Nanobody designs against a winged helix DNA-binding protein

The target is a winged helix DNA-binding domain-containing protein from Burkholderiaceae.

Target sequence: MEQGPSFPKLDDIERKLLNSIAEASLDGKPFLISDVIFANSIGSPATLSRRLTNLVNKELIVYSSDGDNRKKFLELTPKSKKYFAKLDELINAASAKKTR

Starting nanobody, numbered sequentially along the chain: QVQLQESGGGLVQPGGSLRLSCAASGSVSSVIFNGWYRQAPGKQRELVAAIILPGITAYADSVKGRFTISRDNAKNTVYLQMNSLKPEDTAVYYCTASFEDDEHEYWGQGTQVTVSS

Predicted starting complex, target first:
């Protein structure tokens, strides 16, 4: 799969995390950091910390808080939103082609 | 290369408080994760509280509002303040740490916390 020259390369864990954050965003649900840490489905808390830091440094996600600072969650950046919009266009084009 | 030493456990009455400490020594680099796990007899070890970069804390639902994890970087020490203790909090508490330049997950030997009336 080609990624454009402007989109950074991701390892498997980074890609899984980014995809999970995007899925929560599409569902209109906050992606809470505590849920990621306690789910233990993608890796250890240390692995998650490394990979989340990588995604922040690559400008693909940001940390956010609700209005009372009691909940910390992850949001896509505009850069990531553009990537998923492009990916959705490619998937829709491939699906239309397959039906023909 | 890194050694973790817990302290501060003990016997306490329900509603009481304890503060656990976990001091790191040795070849310590930039920390990426600090955590407290606990294990009650006959149960699996569970994560109770965590700090990940850039200092974001998270807690198990069973301890939210009662426990606070914090870190003193100058002392390479992480703390667990445990308030409003319940008999269900009785367990051996283990600290853990991970560092940027080391793939190893370090663990302390554990400290017993007993909450009994």

All structures and effects on binding described here are computational predictions, not measurements.

1. I32V+I52V shortens two nanobody side chains. Ile32 in CDR1 lies against target Arg50 and hydrogen-bonds through its backbone to Ser49, while Ile52 in CDR2 touches target Ile37 and Ser49. The pair is predicted to improve binding. Val32 keeps the old contacts, and Val52 adds target Ile33 and a backbone hydrogen bond to Ser49. Smaller side chains may let the loops settle closer, though neither replacement can be credited alone. This design becomes the parent sequence, the best so far, on which later designs are built until one surpasses it.

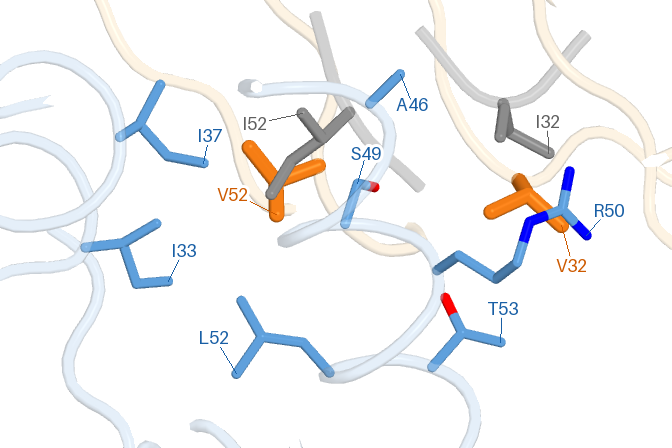
I32V and I52V near target Ile33, Ile37, Ser49 and Arg50, with old side chains gray, new ones orange and target residues blue. These views use one predicted model apiece and draw its polar contacts as dashes; the discussion ignores those that don't recur across predictions.

2. S98Q+F99D alters CDR3, where Ser98 only grazes target Ala46 and Arg50, and the Phe99 backbone hydrogen-bonds to Arg50. Predicted binding is weaker. Gln98 reaches both target residues, but Asp99 loses the hydrogen bond, and nanobody Val32 loses its hold on Ser49 and Arg50. An acid near an arginine looks attractive, yet the loop's positioning may matter more.

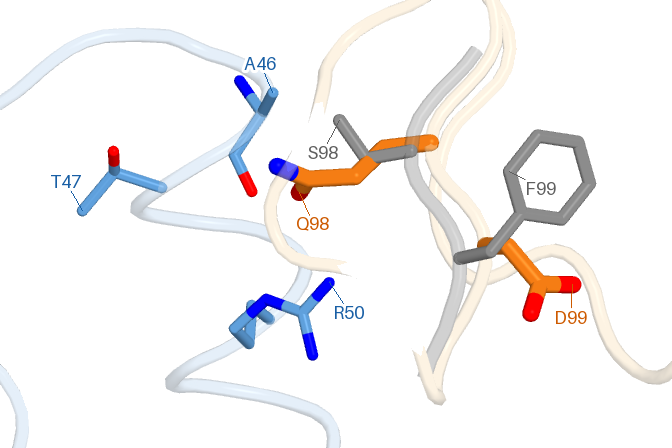
S98Q and F99D beside target Ala46 and Arg50.

3. I56V trims a CDR2 residue lying against target Ile33 and the strand residues Tyr63 and Lys72. The replacement is predicted to be tolerated, with no clear gain, and the parent sequence stays. Val56 retains only Ile33, which suggests that the strand contacts here contribute little or are compensated.

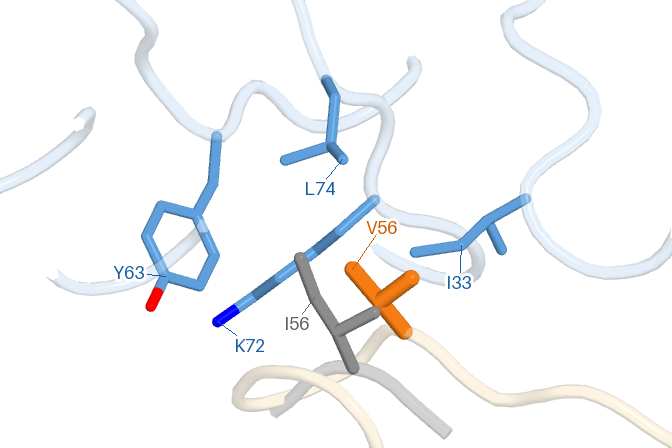
I56V with target Ile33, Tyr63 and Lys72.

4. I56R puts a long, charged side chain in place of the same isoleucine, among target Ile33, Tyr63 and Lys72. This is predicted to destabilize the complex. Arg56 touches the same residues, so the contacts alone do not explain it. A positive charge beside Lys72, on a partly hydrophobic surface, is a plausible cost.

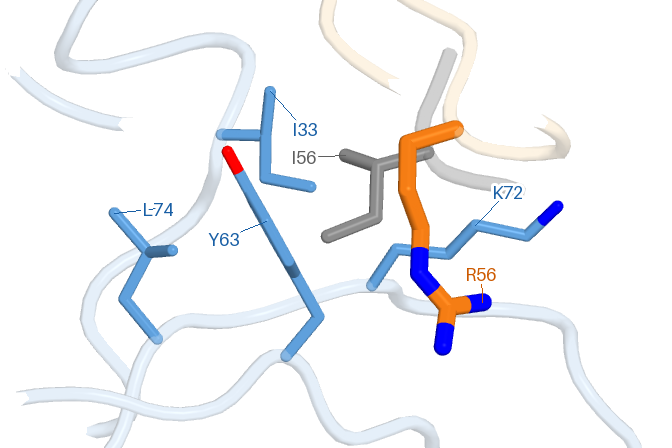
I56R with target Ile33, Tyr63 and Lys72.

5. V52Y introduces an aromatic ring where Val52 meets target Ile33, Ile37 and Ser49 and makes its backbone hydrogen bond to Ser49. The replacement is predicted to be severely damaging. Tyr52 keeps those neighbors but loses the bond. This spot between target helices probably has too little room for a ring.

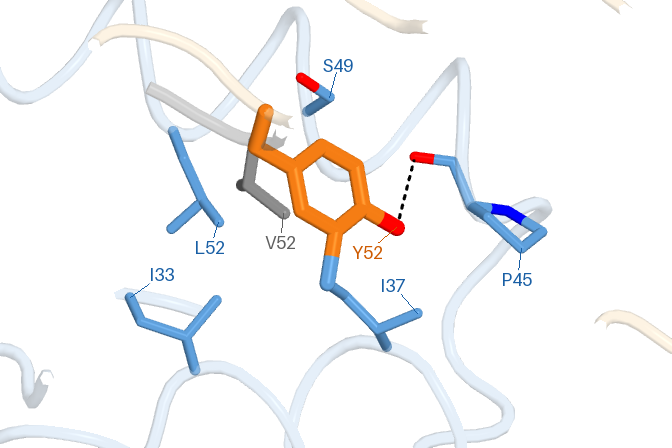
V52Y among target Ile33, Ile37 and Ser49.

6. A58L enlarges a CDR2 residue that touches only target Ser34 in the parent sequence. Predicted binding is stronger. Leu58 spreads across Ile33, Ser34, Ile37 and Phe38 on the target helix, although nanobody Val52 gives up Ile33. Leucine likely covers hydrophobic surface that alanine leaves exposed. This design becomes the parent sequence.

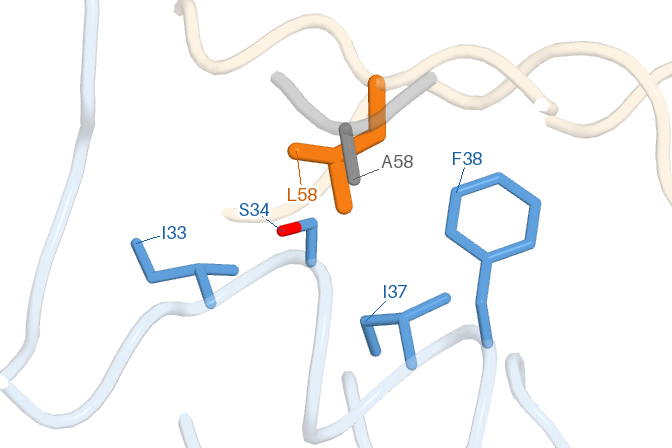
A58L against target Ile33, Ser34, Ile37 and Phe38.

7. L53W+D102Y brings aromatics into CDR2 and CDR3. Leu53 rests on target Leu52, Thr53 and Tyr63, and the Asp102 backbone hydrogen-bonds to Arg50. Together they are predicted to impair binding. Tyr102 keeps the bond, but Trp53 trades Leu52 and Tyr63 for target Val56, perhaps being too large for leucine's niche. Nanobody Glu103 gains salt bridges to Arg50 and Arg51, evidently not enough to compensate.

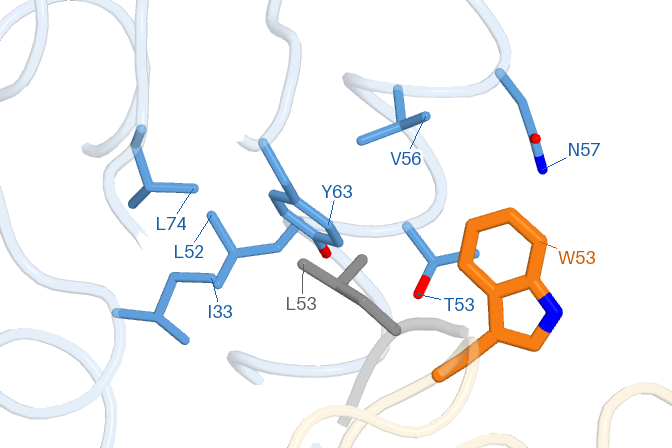
L53W near target Leu52, Thr53, Val56 and Tyr63.

8. P54W+I56W places two tryptophans in CDR2. Pro54 touches target Tyr63 and hydrogen-bonds to it through the backbone, while Ile56 contacts Ile33, Tyr63 and Lys72. The design is predicted to destabilize the complex greatly. Trp54 reaches target Thr53 and Val56 but loses the backbone bond. Trp56 hydrogen-bonds to Tyr63 and reaches Ser65 but leaves Ile33, and nanobody Leu58 loses Phe38. The added bulk seems to displace the loop from the hydrophobic helix surface.

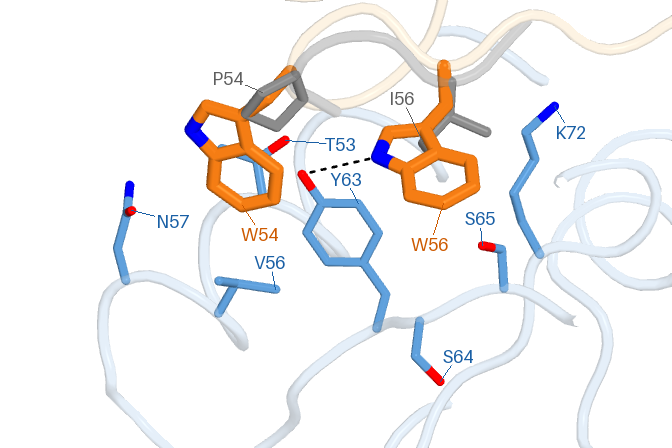
P54W and I56W near target Thr53, Val56, Tyr63, Ser65 and Lys72.

9. V32H+L53F changes Val32, which touches target Arg50 and Thr53 and bonds through its backbone to Ser49, and Leu53, which meets Leu52, Thr53 and Tyr63. The combination is predicted to be harmless but no better, so it is not kept. His32 hydrogen-bonds to Ser49 and the Arg50 backbone, whereas Phe53 retains only Thr53. A gain at one position may be offsetting a loss at the other.

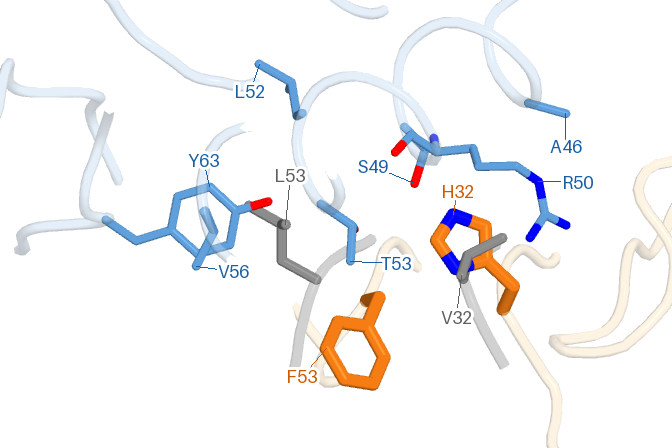
V32H and L53F near target Ser49, Arg50, Leu52, Thr53 and Tyr63.

10. S98M lengthens the CDR3 serine that sits just at the edge of target Ala46 and Arg50. Predicted binding is essentially unchanged, and the parent sequence stands. Met98 contacts both, and nanobody Glu103 gains a salt bridge to Arg50, while Glu100 loses its hydrogen bond to target Asn57. Since a longer residue fits here, suspicion in design 2 leans toward F99D, though glutamine was never tested alone.

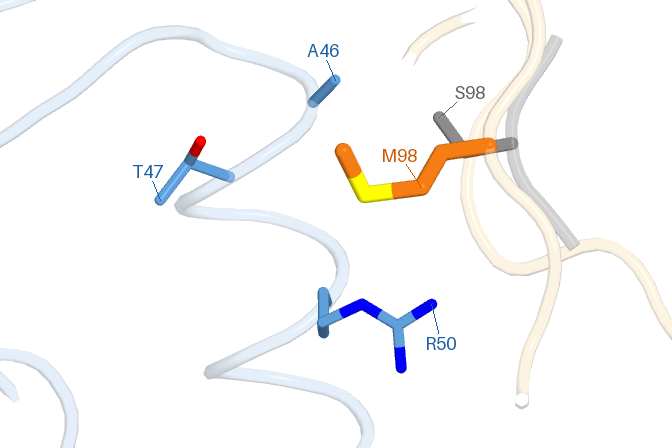
S98M beside target Ala46 and Arg50.

11. V32P+L58Y replaces Val32, with its backbone bond to target Ser49 and contacts with Arg50 and Thr53, and Leu58, which covers Ile33, Ser34, Ile37 and Phe38. The pair is predicted to be very harmful. Pro32 stays in contact but loses the bond, consistent with proline lacking an amide hydrogen. Tyr58 keeps only Phe38, and nanobody Leu53 comes away from target Leu52 and Thr53. Either replacement could drive this rearrangement.

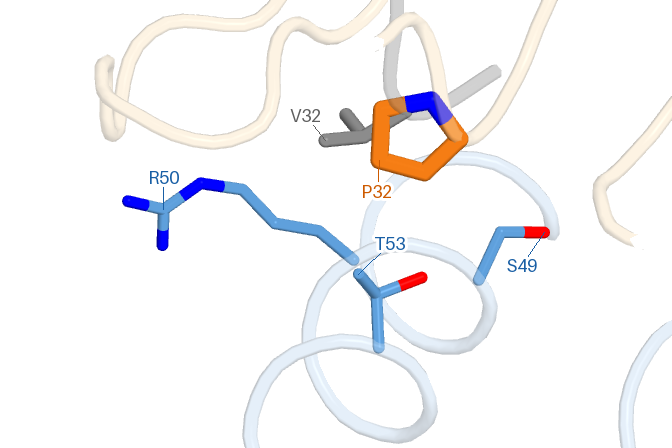
V32P with target Ser49, Arg50 and Thr53.

12. I56V+E100S shortens Ile56, still against target Ile33, Tyr63 and Lys72, and CDR3 Glu100, which hydrogen-bonds to Asn57. This is predicted to be advantageous. Val56 now keeps its predecessor's contacts, Ser100 merely brushes Arg50, and nanobody Val52 regains its backbone bond to Ser49, suggesting a better-seated CDR2. I56V was neutral alone, but before Leu58 was present, so the gain cannot be assigned firmly to E100S. Both replacements enter the parent sequence.

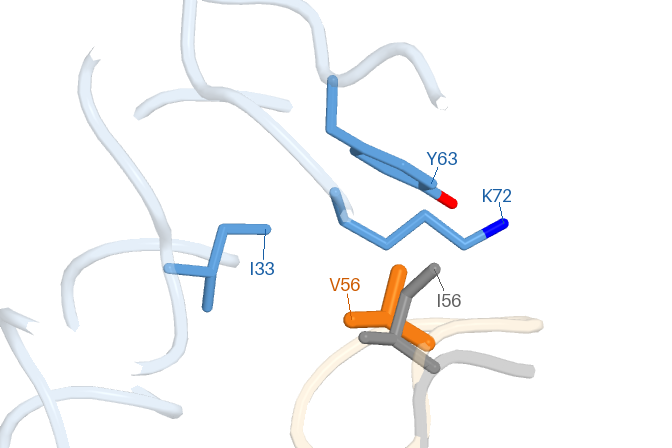
I56V with target Ile33, Tyr63 and Lys72.

13. F33G+F99H replaces two phenylalanines. Phe33 in CDR1 lies on target Pro45, Ala46 and Ser49, and the Phe99 backbone bonds to Arg50. Predicted binding is far weaker. Gly33 has only a faint contact with Ser49, His99 loses the bond, and nanobody Val52 slips off Ile37. Removing the ring at 33 probably leaves a gap over the target helix, although His99 may share the blame.

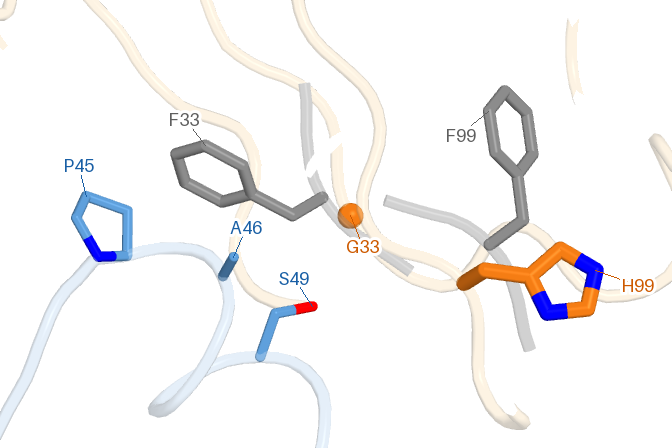
F33G and F99H, with target Pro45, Ala46 and Ser49.

14. L53F now comes alone, replacing the leucine that contacts target Leu52, Thr53 and Tyr63. It is predicted to impair binding sharply. Phe53 keeps Thr53 and makes a backbone hydrogen bond to Tyr63, but the backbone bonds from nanobody Val52 to Ser49 and Pro54 to Tyr63 disappear. The ring appears to shift CDR2. Its tolerance in design 9 may depend on His32 or on that earlier parent sequence.

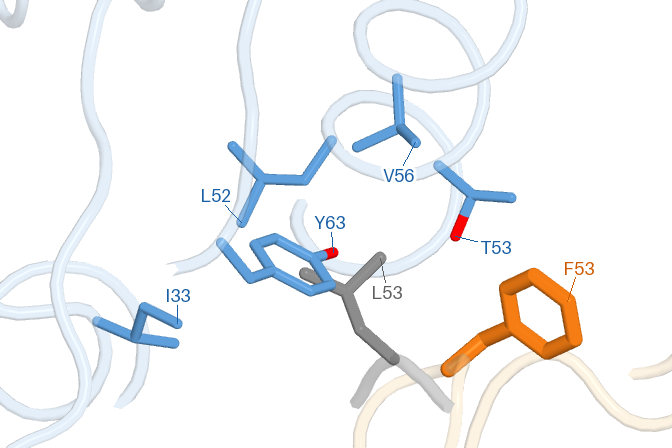
L53F near target Leu52, Thr53 and Tyr63.

15. G55D+E105F changes CDR2 Gly55, only marginally in contact with target Lys72, and CDR3 Glu105, which touches Ala46. The design is predicted to be highly damaging. Phe105 still meets Ala46, while Asp55 finds no steady partner. Nanobody Leu53 gains a backbone bond to Ser49, but Val52 and Pro54 lose theirs to Ser49 and Tyr63. The CDR2 turn may need glycine's backbone freedom, though this pair does not isolate that effect.

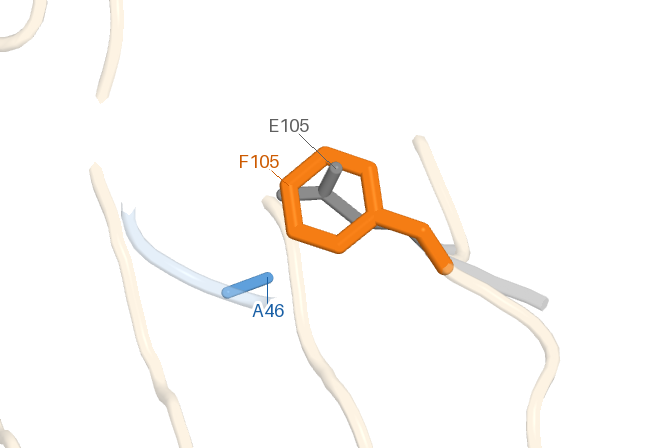
E105F beside target Ala46.

16. F33P puts proline in place of the CDR1 ring covering target Pro45, Ala46 and Ser49. The replacement is predicted to destabilize the complex severely. No reliable binding arrangement emerges, so new contacts cannot be described. Proline removes the aromatic surface and constrains the backbone next to nanobody Val32, and either could matter.

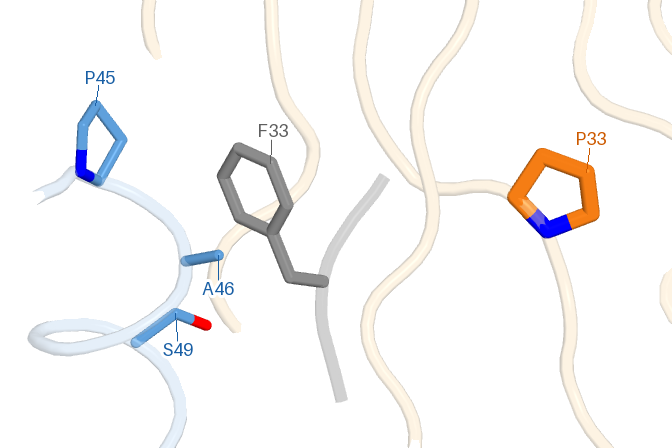
F33P laid onto the parent sequence's pose, with target Pro45, Ala46 and Ser49.

17. S100D+D102N moves a negative charge along CDR3. Ser100 hardly reaches target Arg50, whereas the Asp102 backbone hydrogen-bonds to it. The exchange is predicted to be tolerated without benefit and is not carried forward. Asp100 remains peripheral, Asn102 keeps the bond, and nanobody Glu103 forms a salt bridge to Arg50. A bond made by the backbone can plausibly survive such side-chain changes.

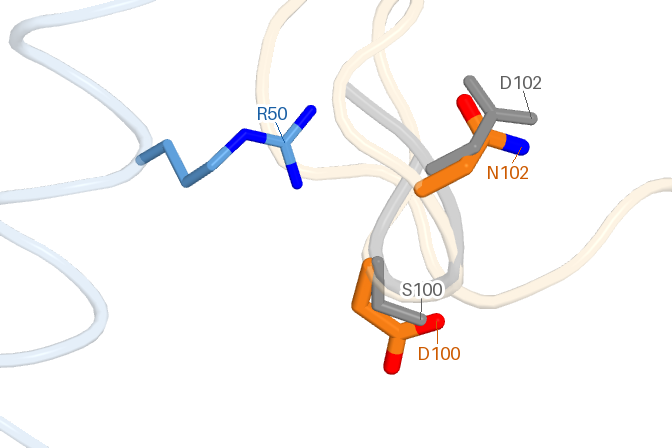
S100D and D102N near target Arg50.

18. V52I+F99Y restores the original isoleucine at 52 and adds a hydroxyl at 99. Val52 touches target Ile37 and bonds through its backbone to Ser49, as Phe99 does to Arg50. The pair is predicted to be harmful. Tyr99 keeps its bond, while Ile52 gains contact with Ile33 but loses the bond to Ser49. This echoes designs 1 and 5 and suggests that valine is the better size, though Tyr99 cannot be excluded as a cause.

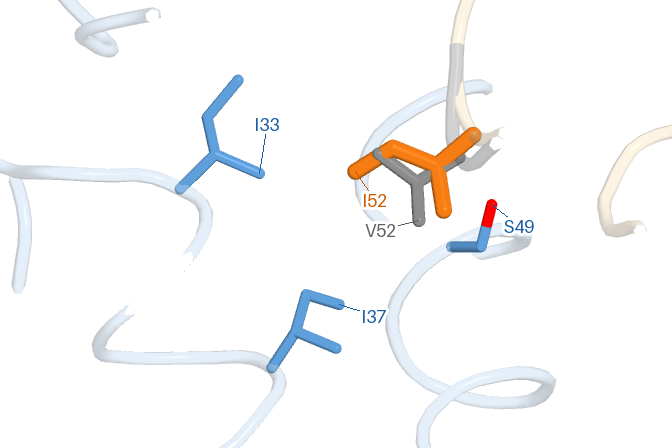
V52I among target Ile33, Ile37 and Ser49.

The best overall is design 12, carrying I32V+I52V+I56V+A58L+E100S. Its interface is modelled with confidence, and its predicted binding is much stronger than that of the starting nanobody.

Final sequence: QVQLQESGGGLVQPGGSLRLSCAASGSVSSVVFNGWYRQAPGKQRELVAAIVLPGVTLYADSVKGRFTISRDNAKNTVYLQMNSLKPEDTAVYYCTASFSDDEHEYWGQGTQVTVSS

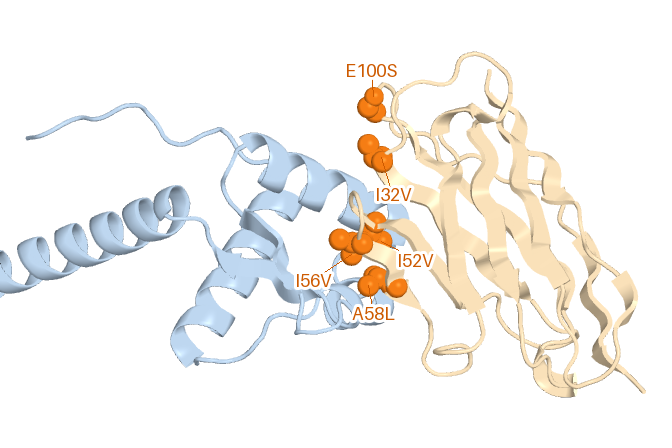
The whole final complex, with the target pale blue, the nanobody pale orange and side chains that differ from the start as orange spheres.

For this target, the predictions favor closely fitting hydrophobic side chains that leave the backbone free to hydrogen-bond. The target's Ile33, Ser34, Ile37 and Phe38 are best covered by leucine at nanobody position 58, the only replacement predicted to help on its own, with framework Leu47 and Ala60 also against Phe38. In CDR2, the favored arrangement is a small valine at 52 with its backbone bonded to target Ser49, leucine at 53 against Leu52, Thr53 and Tyr63, Pro54 bonded to Tyr63, glycine retained at 55, and valine or isoleucine at 56.

In CDR1, the predictions favor keeping Phe33 over target Pro45, Ala46 and Ser49, and a residue such as valine at 32 that preserves the backbone bond to Ser49. CDR3 holds target Arg50 largely through the backbone at 99 and 102. Phenylalanine is the safest choice at 99, while 98, 100 and 102 appear more permissive.

The predictions disfavor aromatic bulk in CDR2, arginine at 56 and proline at 33. Glycine at 33, proline at 32 and aspartate at 55 are also suspect, though seen only in pairs. Extra salt bridges to target Arg50 or Arg51 never accompany a predicted gain, so preserving the hydrophobic fit and backbone bonds looks more valuable than adding charge pairs.